Target, a bacterial CGNR zinc finger domain-containing protein: MCCSLSNATHQKGDSEVPPGAQRWTFHLSGGRLCLDLANTVSWRRSAEPIERLRDYGDVLEWARQALVITPREARTLARAAARHPRQATAVLGRVRIFREAIYRVFAALARGQSPSPADFALLDAEFRGALRHLGLVRGPEGFAVTWTARADALTRPLWPVVRSVAELLTSGELGRLRTCPSANCGWIFLDTTRNGTRRWCDMRVCGNRAKARRYQVRHRRSSS

Starting binder, a 64-residue minibinder: MLERLERAFARFERRMYEIFVKYFRLAEEYGNEEYYDILEKAVRFYDRVRRLYYRLRRRLARRR

Folding the sequences together gives this model.
Amino acid sequence: MCCSLSNATHQKGDSEVPPGAQRWTFHLSGGRLCLDLANTVSWRRSAEPIERLRDYGDVLEWARQALVITPREARTLARAAARHPRQATAVLGRVRIFREAIYRVFAALARGQSPSPADFALLDAEFRGALRHLGLVRGPEGFAVTWTARADALTRPLWPVVRSVAELLTSGELGRLRTCPSANCGWIFLDTTRNGTRRWCDMRVCGNRAKARRYQVRHRRSSS
Amino acid sequence: MLERLERAFARFERRMYEIFVKYFRLAEEYGNEEYYDILEKAVRFYDRVRRLYYRLRRRLARRR
Repeated sequence: MCCSLSNATHQKGDSEVPPGAQRWTFHLSGGRLCLDLANTVSWRRSAEPIERLRDYGDVLEWARQALVITPREARTLARAAARHPRQATAVLGRVRIFREAIYRVFAALARGQSPSPADFALLDAEFRGALRHLGLVRGPEGFAVTWTARADALTRPLWPVVRSVAELLTSGELGRLRTCPSANCGWIFLDTTRNGTRRWCDMRVCGNRAKARRYQVRHRRSSS
Repeated sequence: MLERLERAFARFERRMYEIFVKYFRLAEEYGNEEYYDILEKAVRFYDRVRRLYYRLRRRLARRR
């Protein structure tokens, strides 16, 4: 097993994810599940932001990579979406709008500002709706809270995200929210480092871009 | 001007959300595929407005 975490997860890509599907590899660098969803638009502050959730299949792939759903759940939902393409399209629209409300709320909080009451009401409405799908179960290790609705409910990927929103809002951690300072980025992350020292949404992307810019500035001709 | 455009689009998104929530609830309660037809049309309309928004935002961001 190499040092890559992707190999350590025992993923069975050829049986559970179709070969040749060109799905995006999500960074998942927000520090909380709801922020990972908010960060599914690349270069938000640029002139040409990139939508990474292009169809319902991308929602399922995001949820699978984020460990929101199992590969088996993803296959079941993909088959249900194929049988009900209009429903899948409608859920995609709902996911995107919910994501934007998440972004606006937590971006405001990262700036120390109150979020729009309408955006907060949107998050609350999704939270109340998702709670209808929680249930108590008895398993081998005792009682648990789990998502107990139909396996083919196309909104299933949203339910843990809505829980994540509520958990973050009530966590006492809002002072650790940051927006990425890199030009054109605008992603949100929770700085979970002990000393509050995380500056970039992802060092492999925006951290490296800032390092390259500093090198260019330092190697410009000195003239003063 | 860019900030005004962004606020206007956020208001539009919230109104579209109200439509999605209403018709999702009706579809779930009554099991009627006609509500999903309405939702699909609403998603297509949202996508058209979103594309227009990014075109306008791009023009304003370029600073002629």

The site runs along the target helix spanning R86 to R104, flanked by helical residues A118 to E126 and the loop from R44 to E51. The binder lays two helices across it, with the first reaching the A118 side and the second reaching the loop. All structures and outcomes here come from a structure prediction model, and none has been tested experimentally.

## Round 1: A61R

Binder A61, near the end of helix 2, has no steady contact with the target. With arginine there, the design comes out ahead in the prediction and becomes the incumbent. R61 hydrogen bonds to the backbone of target R45 and rests against S46, so the longer side chain probably bridges a gap that alanine cannot.

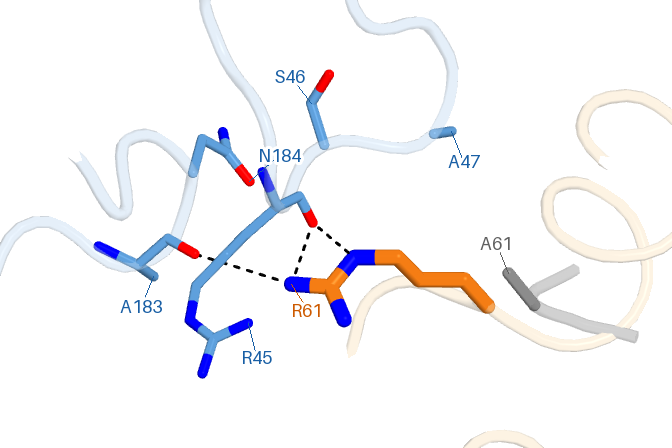
A61R beside target R45, S46 and A47, with the old side chain in gray, the new one in orange and target residues in blue. Only one of the repeated predictions is pictured each time, with dashes for its possible hydrogen bonds; the text goes by what most predictions agree on, which may be fewer bonds.

## Round 2: E40T

On helix 2, binder E40 lies against target R86 and forms a salt bridge with it. The modelled interface improves, and the mutation is kept. T40 hydrogen bonds to the R86 backbone instead, while binder V43 loses contact with target A90. A short polar residue may fit better this close to the target helix, even without the charge pair.

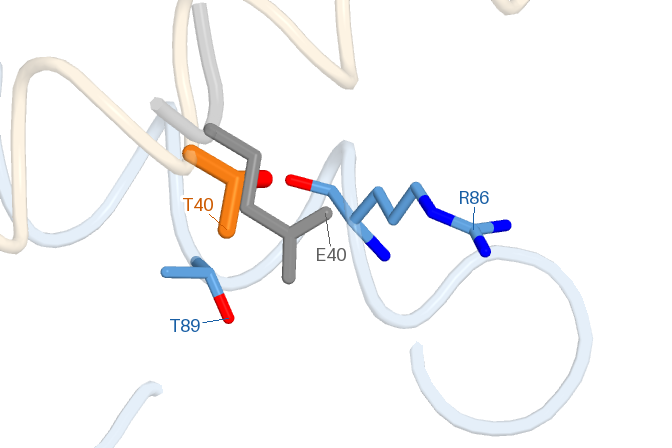
E40T with target R86 and T89.

## Round 3: Y54H

Binder Y54, on helix 2, sits against P49 in the target loop. Histidine is predicted to be very damaging, so the incumbent stays. The model cannot place this variant with confidence. Aromatic rings pair well with proline, and the smaller, more polar ring may be a poor substitute.

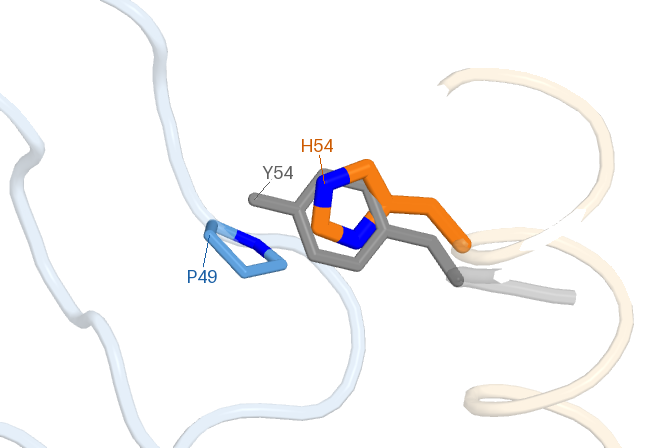
Y54H next to target P49.

## Round 4: F24L

Binder F24, on helix 1, contacts target A90, V91 and R94. Leucine is predicted to be advantageous and is carried forward. L24 keeps A90 and V91 and adds Q87, while binder Y17 and V21 take up contact with R94. Binder E13 shifts from target E100 to I97, escaping a like charge, and D37 stops packing against R86. Less bulk plausibly lets helix 1 settle more comfortably.

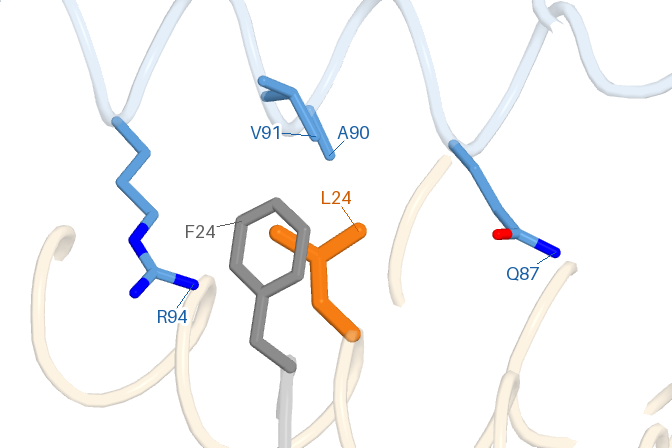
F24L among target Q87, A90, V91 and R94.

## Round 5: D47F

Binder D47, on helix 2, only grazes target R96 in the incumbent. The predicted effect of phenylalanine is strongly negative, and it is dropped. No reliable pose emerges. The ring may be too large here, or the acid may matter near R96 more than its light contact suggests.

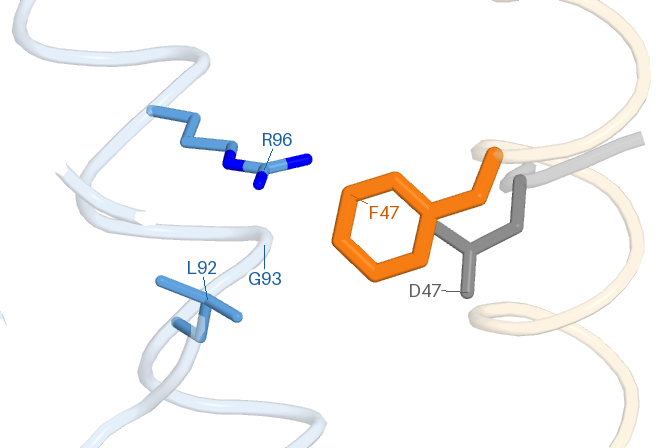
D47F with target L92, G93 and R96.

## Round 6: V21Y

Binder V21, on helix 1, leans on target R94. The tyrosine variant comes out far behind in the prediction and is set aside. Its position on the target is uncertain, but crowding around R94 is a reasonable guess for so large an increase in size.

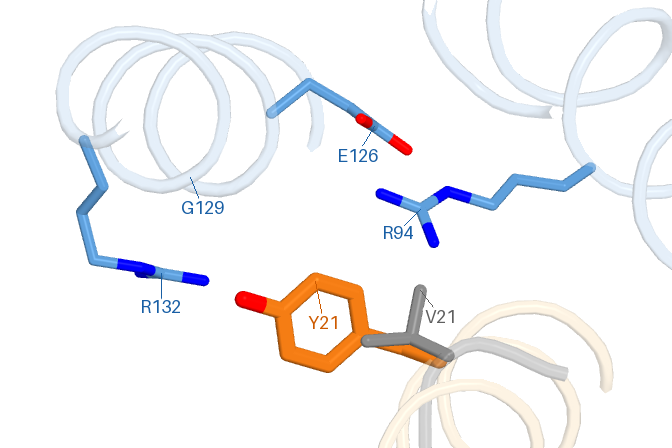
V21Y near target R94, E126, G129 and R132.

## Round 7: R58Y

Late in helix 2, binder R58 contacts target A47 and E48, forming a salt bridge with the latter. The modelled interface deteriorates sharply, so arginine stays. Y58 touches S46 and A47 but leaves E48. Binder D47 gains a salt bridge to R96 and Y54 packs onto P49, while E13 loses I97 and R14 loses A118. Giving up the charge pair and loosening helix 1 apparently outweigh those gains.

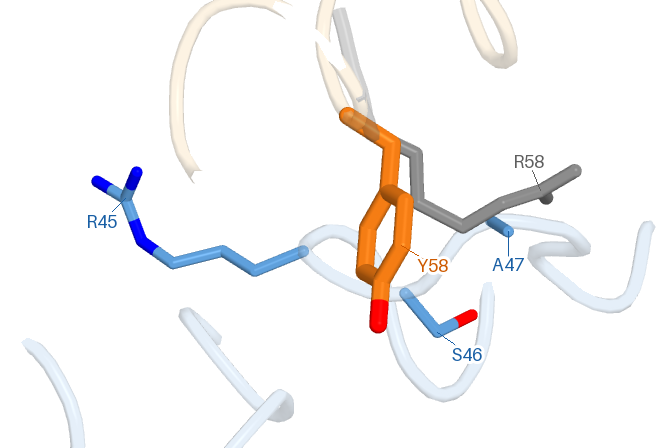
R58Y with target R45, S46 and A47, the old binder overlaid on the new pose.

## Round 8: Y54H

This mutation returns on an incumbent that now includes L24, where binder Y54 only brushes target P49. Again it is predicted to be very harmful and is discarded. The variant has no dependable pose. So faint a contact does not explain the result, and tyrosine may also support the binder's own structure.

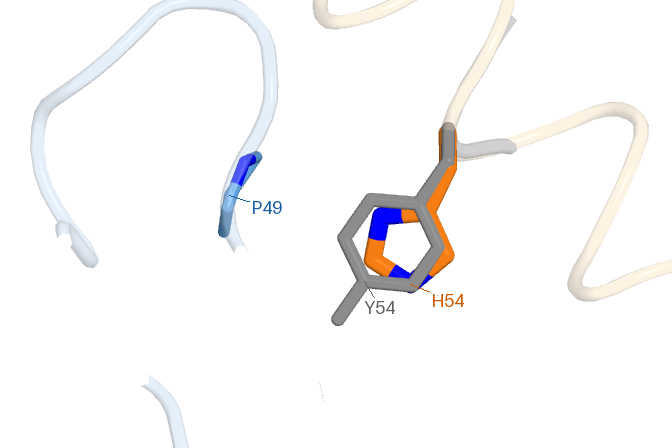
Y54H by target P49, the variant overlaid on the earlier design's pose.

## Round 9: E13A

Binder E13, on helix 1, touches target I97 and forms a salt bridge with R104. Alanine falls far behind the incumbent in the prediction and is not kept. The model no longer settles on a placement, probably because a methyl group supplies neither the reach nor the charge that R104 calls for.

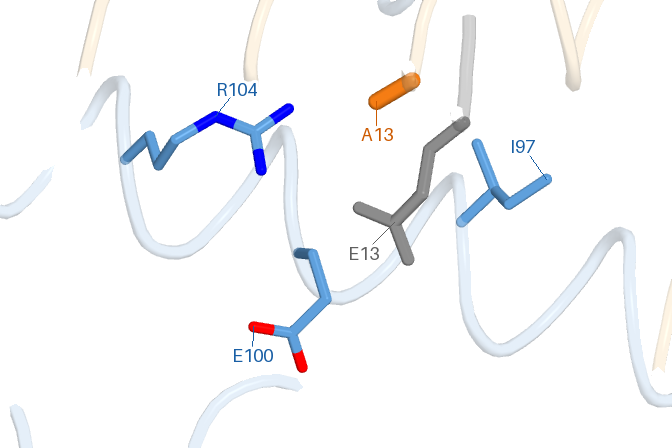
E13A with target I97, E100 and R104.

## Round 10: R14K

Binder R14, also on helix 1, rests on target A118 and pairs with D119, close to the like charge of R104. Lysine is predicted to be highly damaging, leaving the incumbent unchanged. No trustworthy pose results. Since the charge is preserved, arginine's extra reach or its flat, hydrogen bonding guanidinium group is likely what matters.

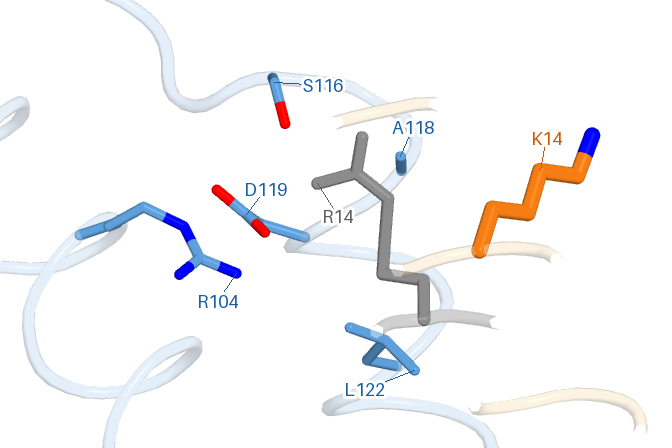
R14K among target R104, S116, A118, D119 and L122.

## Round 11: R50A

Binder R50, on helix 2, forms a salt bridge with target E51 and lies against R96, near the positive charges of both R96 and R99. Alanine has a large negative predicted effect and is rejected. The placement becomes uncertain, suggesting that the E51 pairing is worth more than any relief from repulsion.

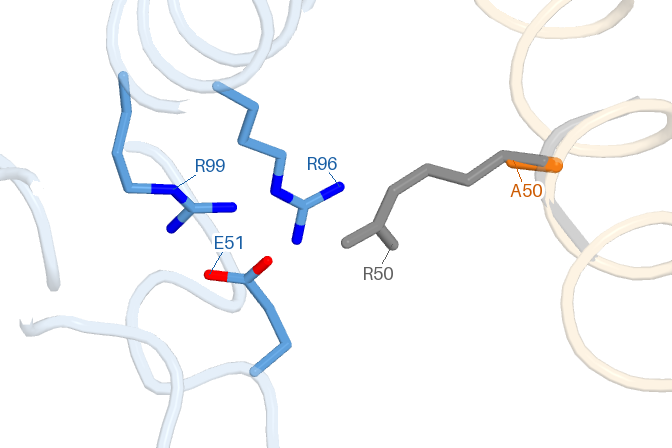
R50A with target E51, R96 and R99, the variant overlaid on the earlier design's pose.

## Round 12: R50Y

The same binder arginine, paired with target E51 and resting on R96, now becomes tyrosine. This too is predicted to be very harmful, and R50 remains. Again the model finds no convincing pose. A small and a large neutral residue both fare badly, which points to the lost charge pair more than to size.

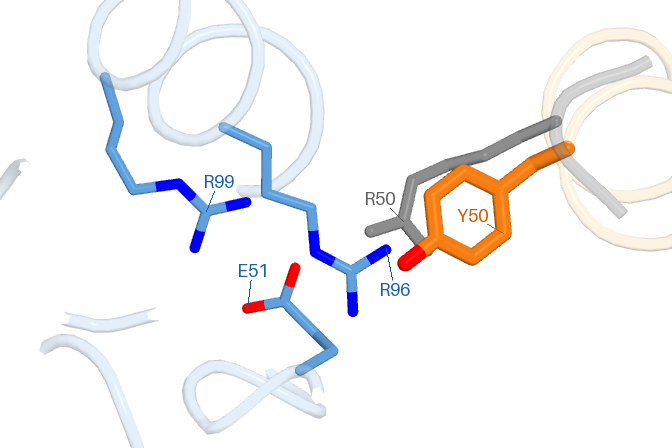
R50Y facing target E51, R96 and R99.

## Round 13: L39M

Binder L39, on helix 2, packs against target A90. With methionine the modelled interface deteriorates badly, so leucine is retained. The variant cannot be positioned reliably. Both residues are hydrophobic and the contacts offer little explanation, though leucine's branched shape may fit more snugly.

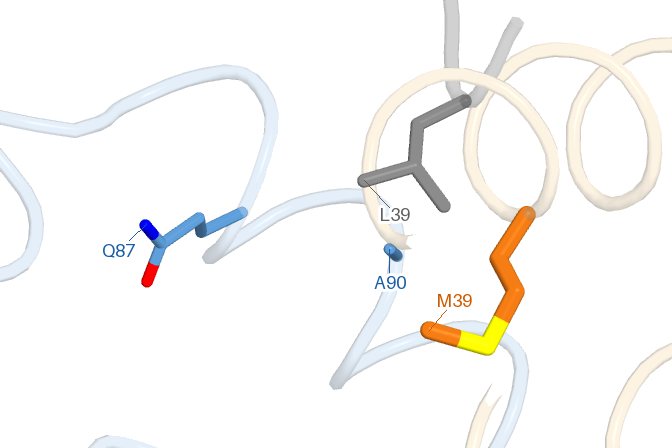
L39M beside target Q87 and A90.

## Round 14: R57A

Binder R57, on helix 2, hydrogen bonds to the backbone of target R44 and S46. The alanine variant comes out far behind in the prediction and goes no further. Its pose is unresolved. Alanine has no side-chain donors, so an anchor on the loop is presumably lost.

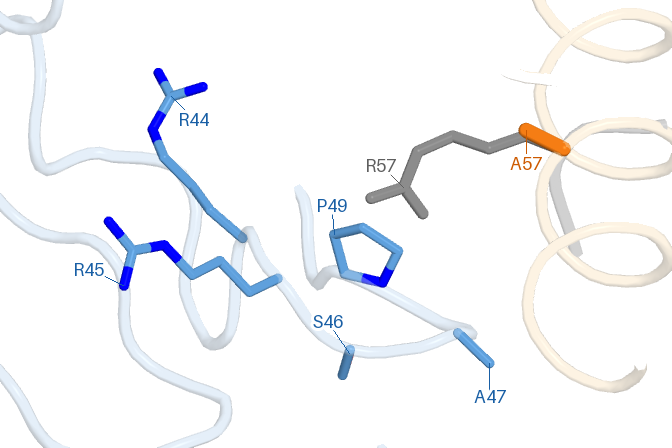
R57A along target R44 to A47 and P49, the variant overlaid on the earlier design's pose.

## Round 15: V43S

Binder V43, on helix 2, contacts target T89 and A90 in the incumbent. Serine is predicted to be helpful and is adopted. S43 hardly touches either residue, but binder Y46 now packs against target G93 and R61 against R45. Binder Y36 loses a hydrogen bond to Q87, and D37 its salt bridge to R86. The smaller side chain may let helix 2 lie closer further along its length.

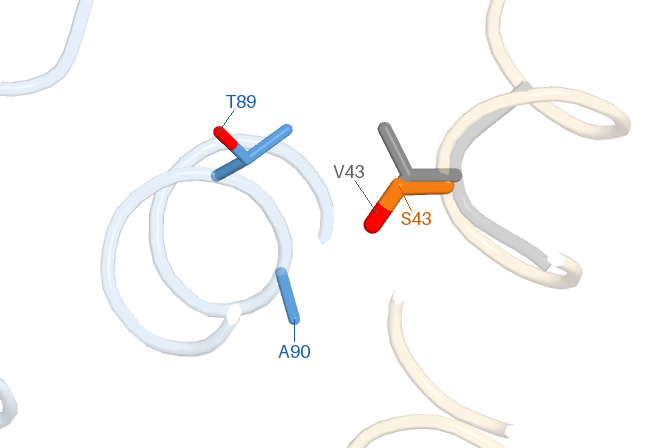
V43S with target T89 and A90.

## What this target wants

The best design carries F24L+E40T+V43S+A61R and comes out far ahead of the start, with a confidently modelled interface.

Final binder: MLERLERAFARFERRMYEIFVKYLRLAEEYGNEEYYDILTKASRFYDRVRRLYYRLRRRLRRRR

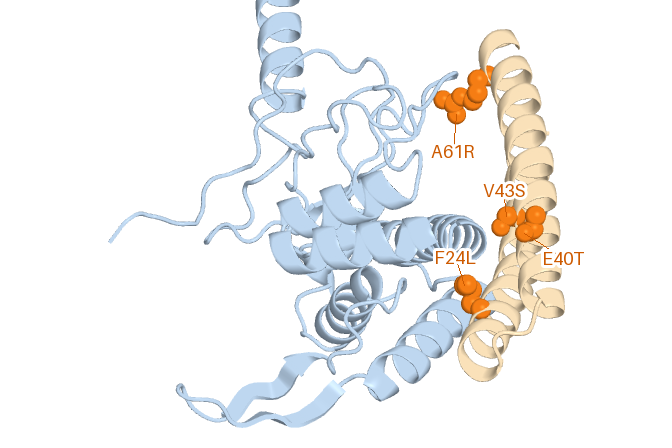
The whole final complex, with the target in pale blue, the binder in pale orange and side chains that differ from the start as orange spheres.

In the middle, the predictions favor close hydrophobic packing on the target's A90, V91, G93, R94 and I97. Binder Y17, F20 and Y46 supply rings, though these go unvaried, and V21, L24 and L39 supply branched aliphatic side chains. Facing the stretch from R86 to A90, smaller residues are preferred: leucine at 24, and short polar side chains at 40 and 43, which themselves make little contact in the final model.

Around that patch, the predictions favor long charged side chains: binder E13 for target R104, R14 for D119 and R50 for E51. Along the target loop, they favor arginine at binder 57 and 61 for backbone hydrogen bonds, tyrosine at 54 over P49, and arginine at 58 beside E48, although binder R62 holds that salt bridge in the final model.

They disfavor the aromatic rings tried at 21, 47, 50 and 58, and alanine in place of the charged anchors at 13, 50 and 57. Even the conservative-looking R14K, L39M and Y54H are predicted to be very damaging, so matching the general class of a side chain does not appear to be enough at those positions.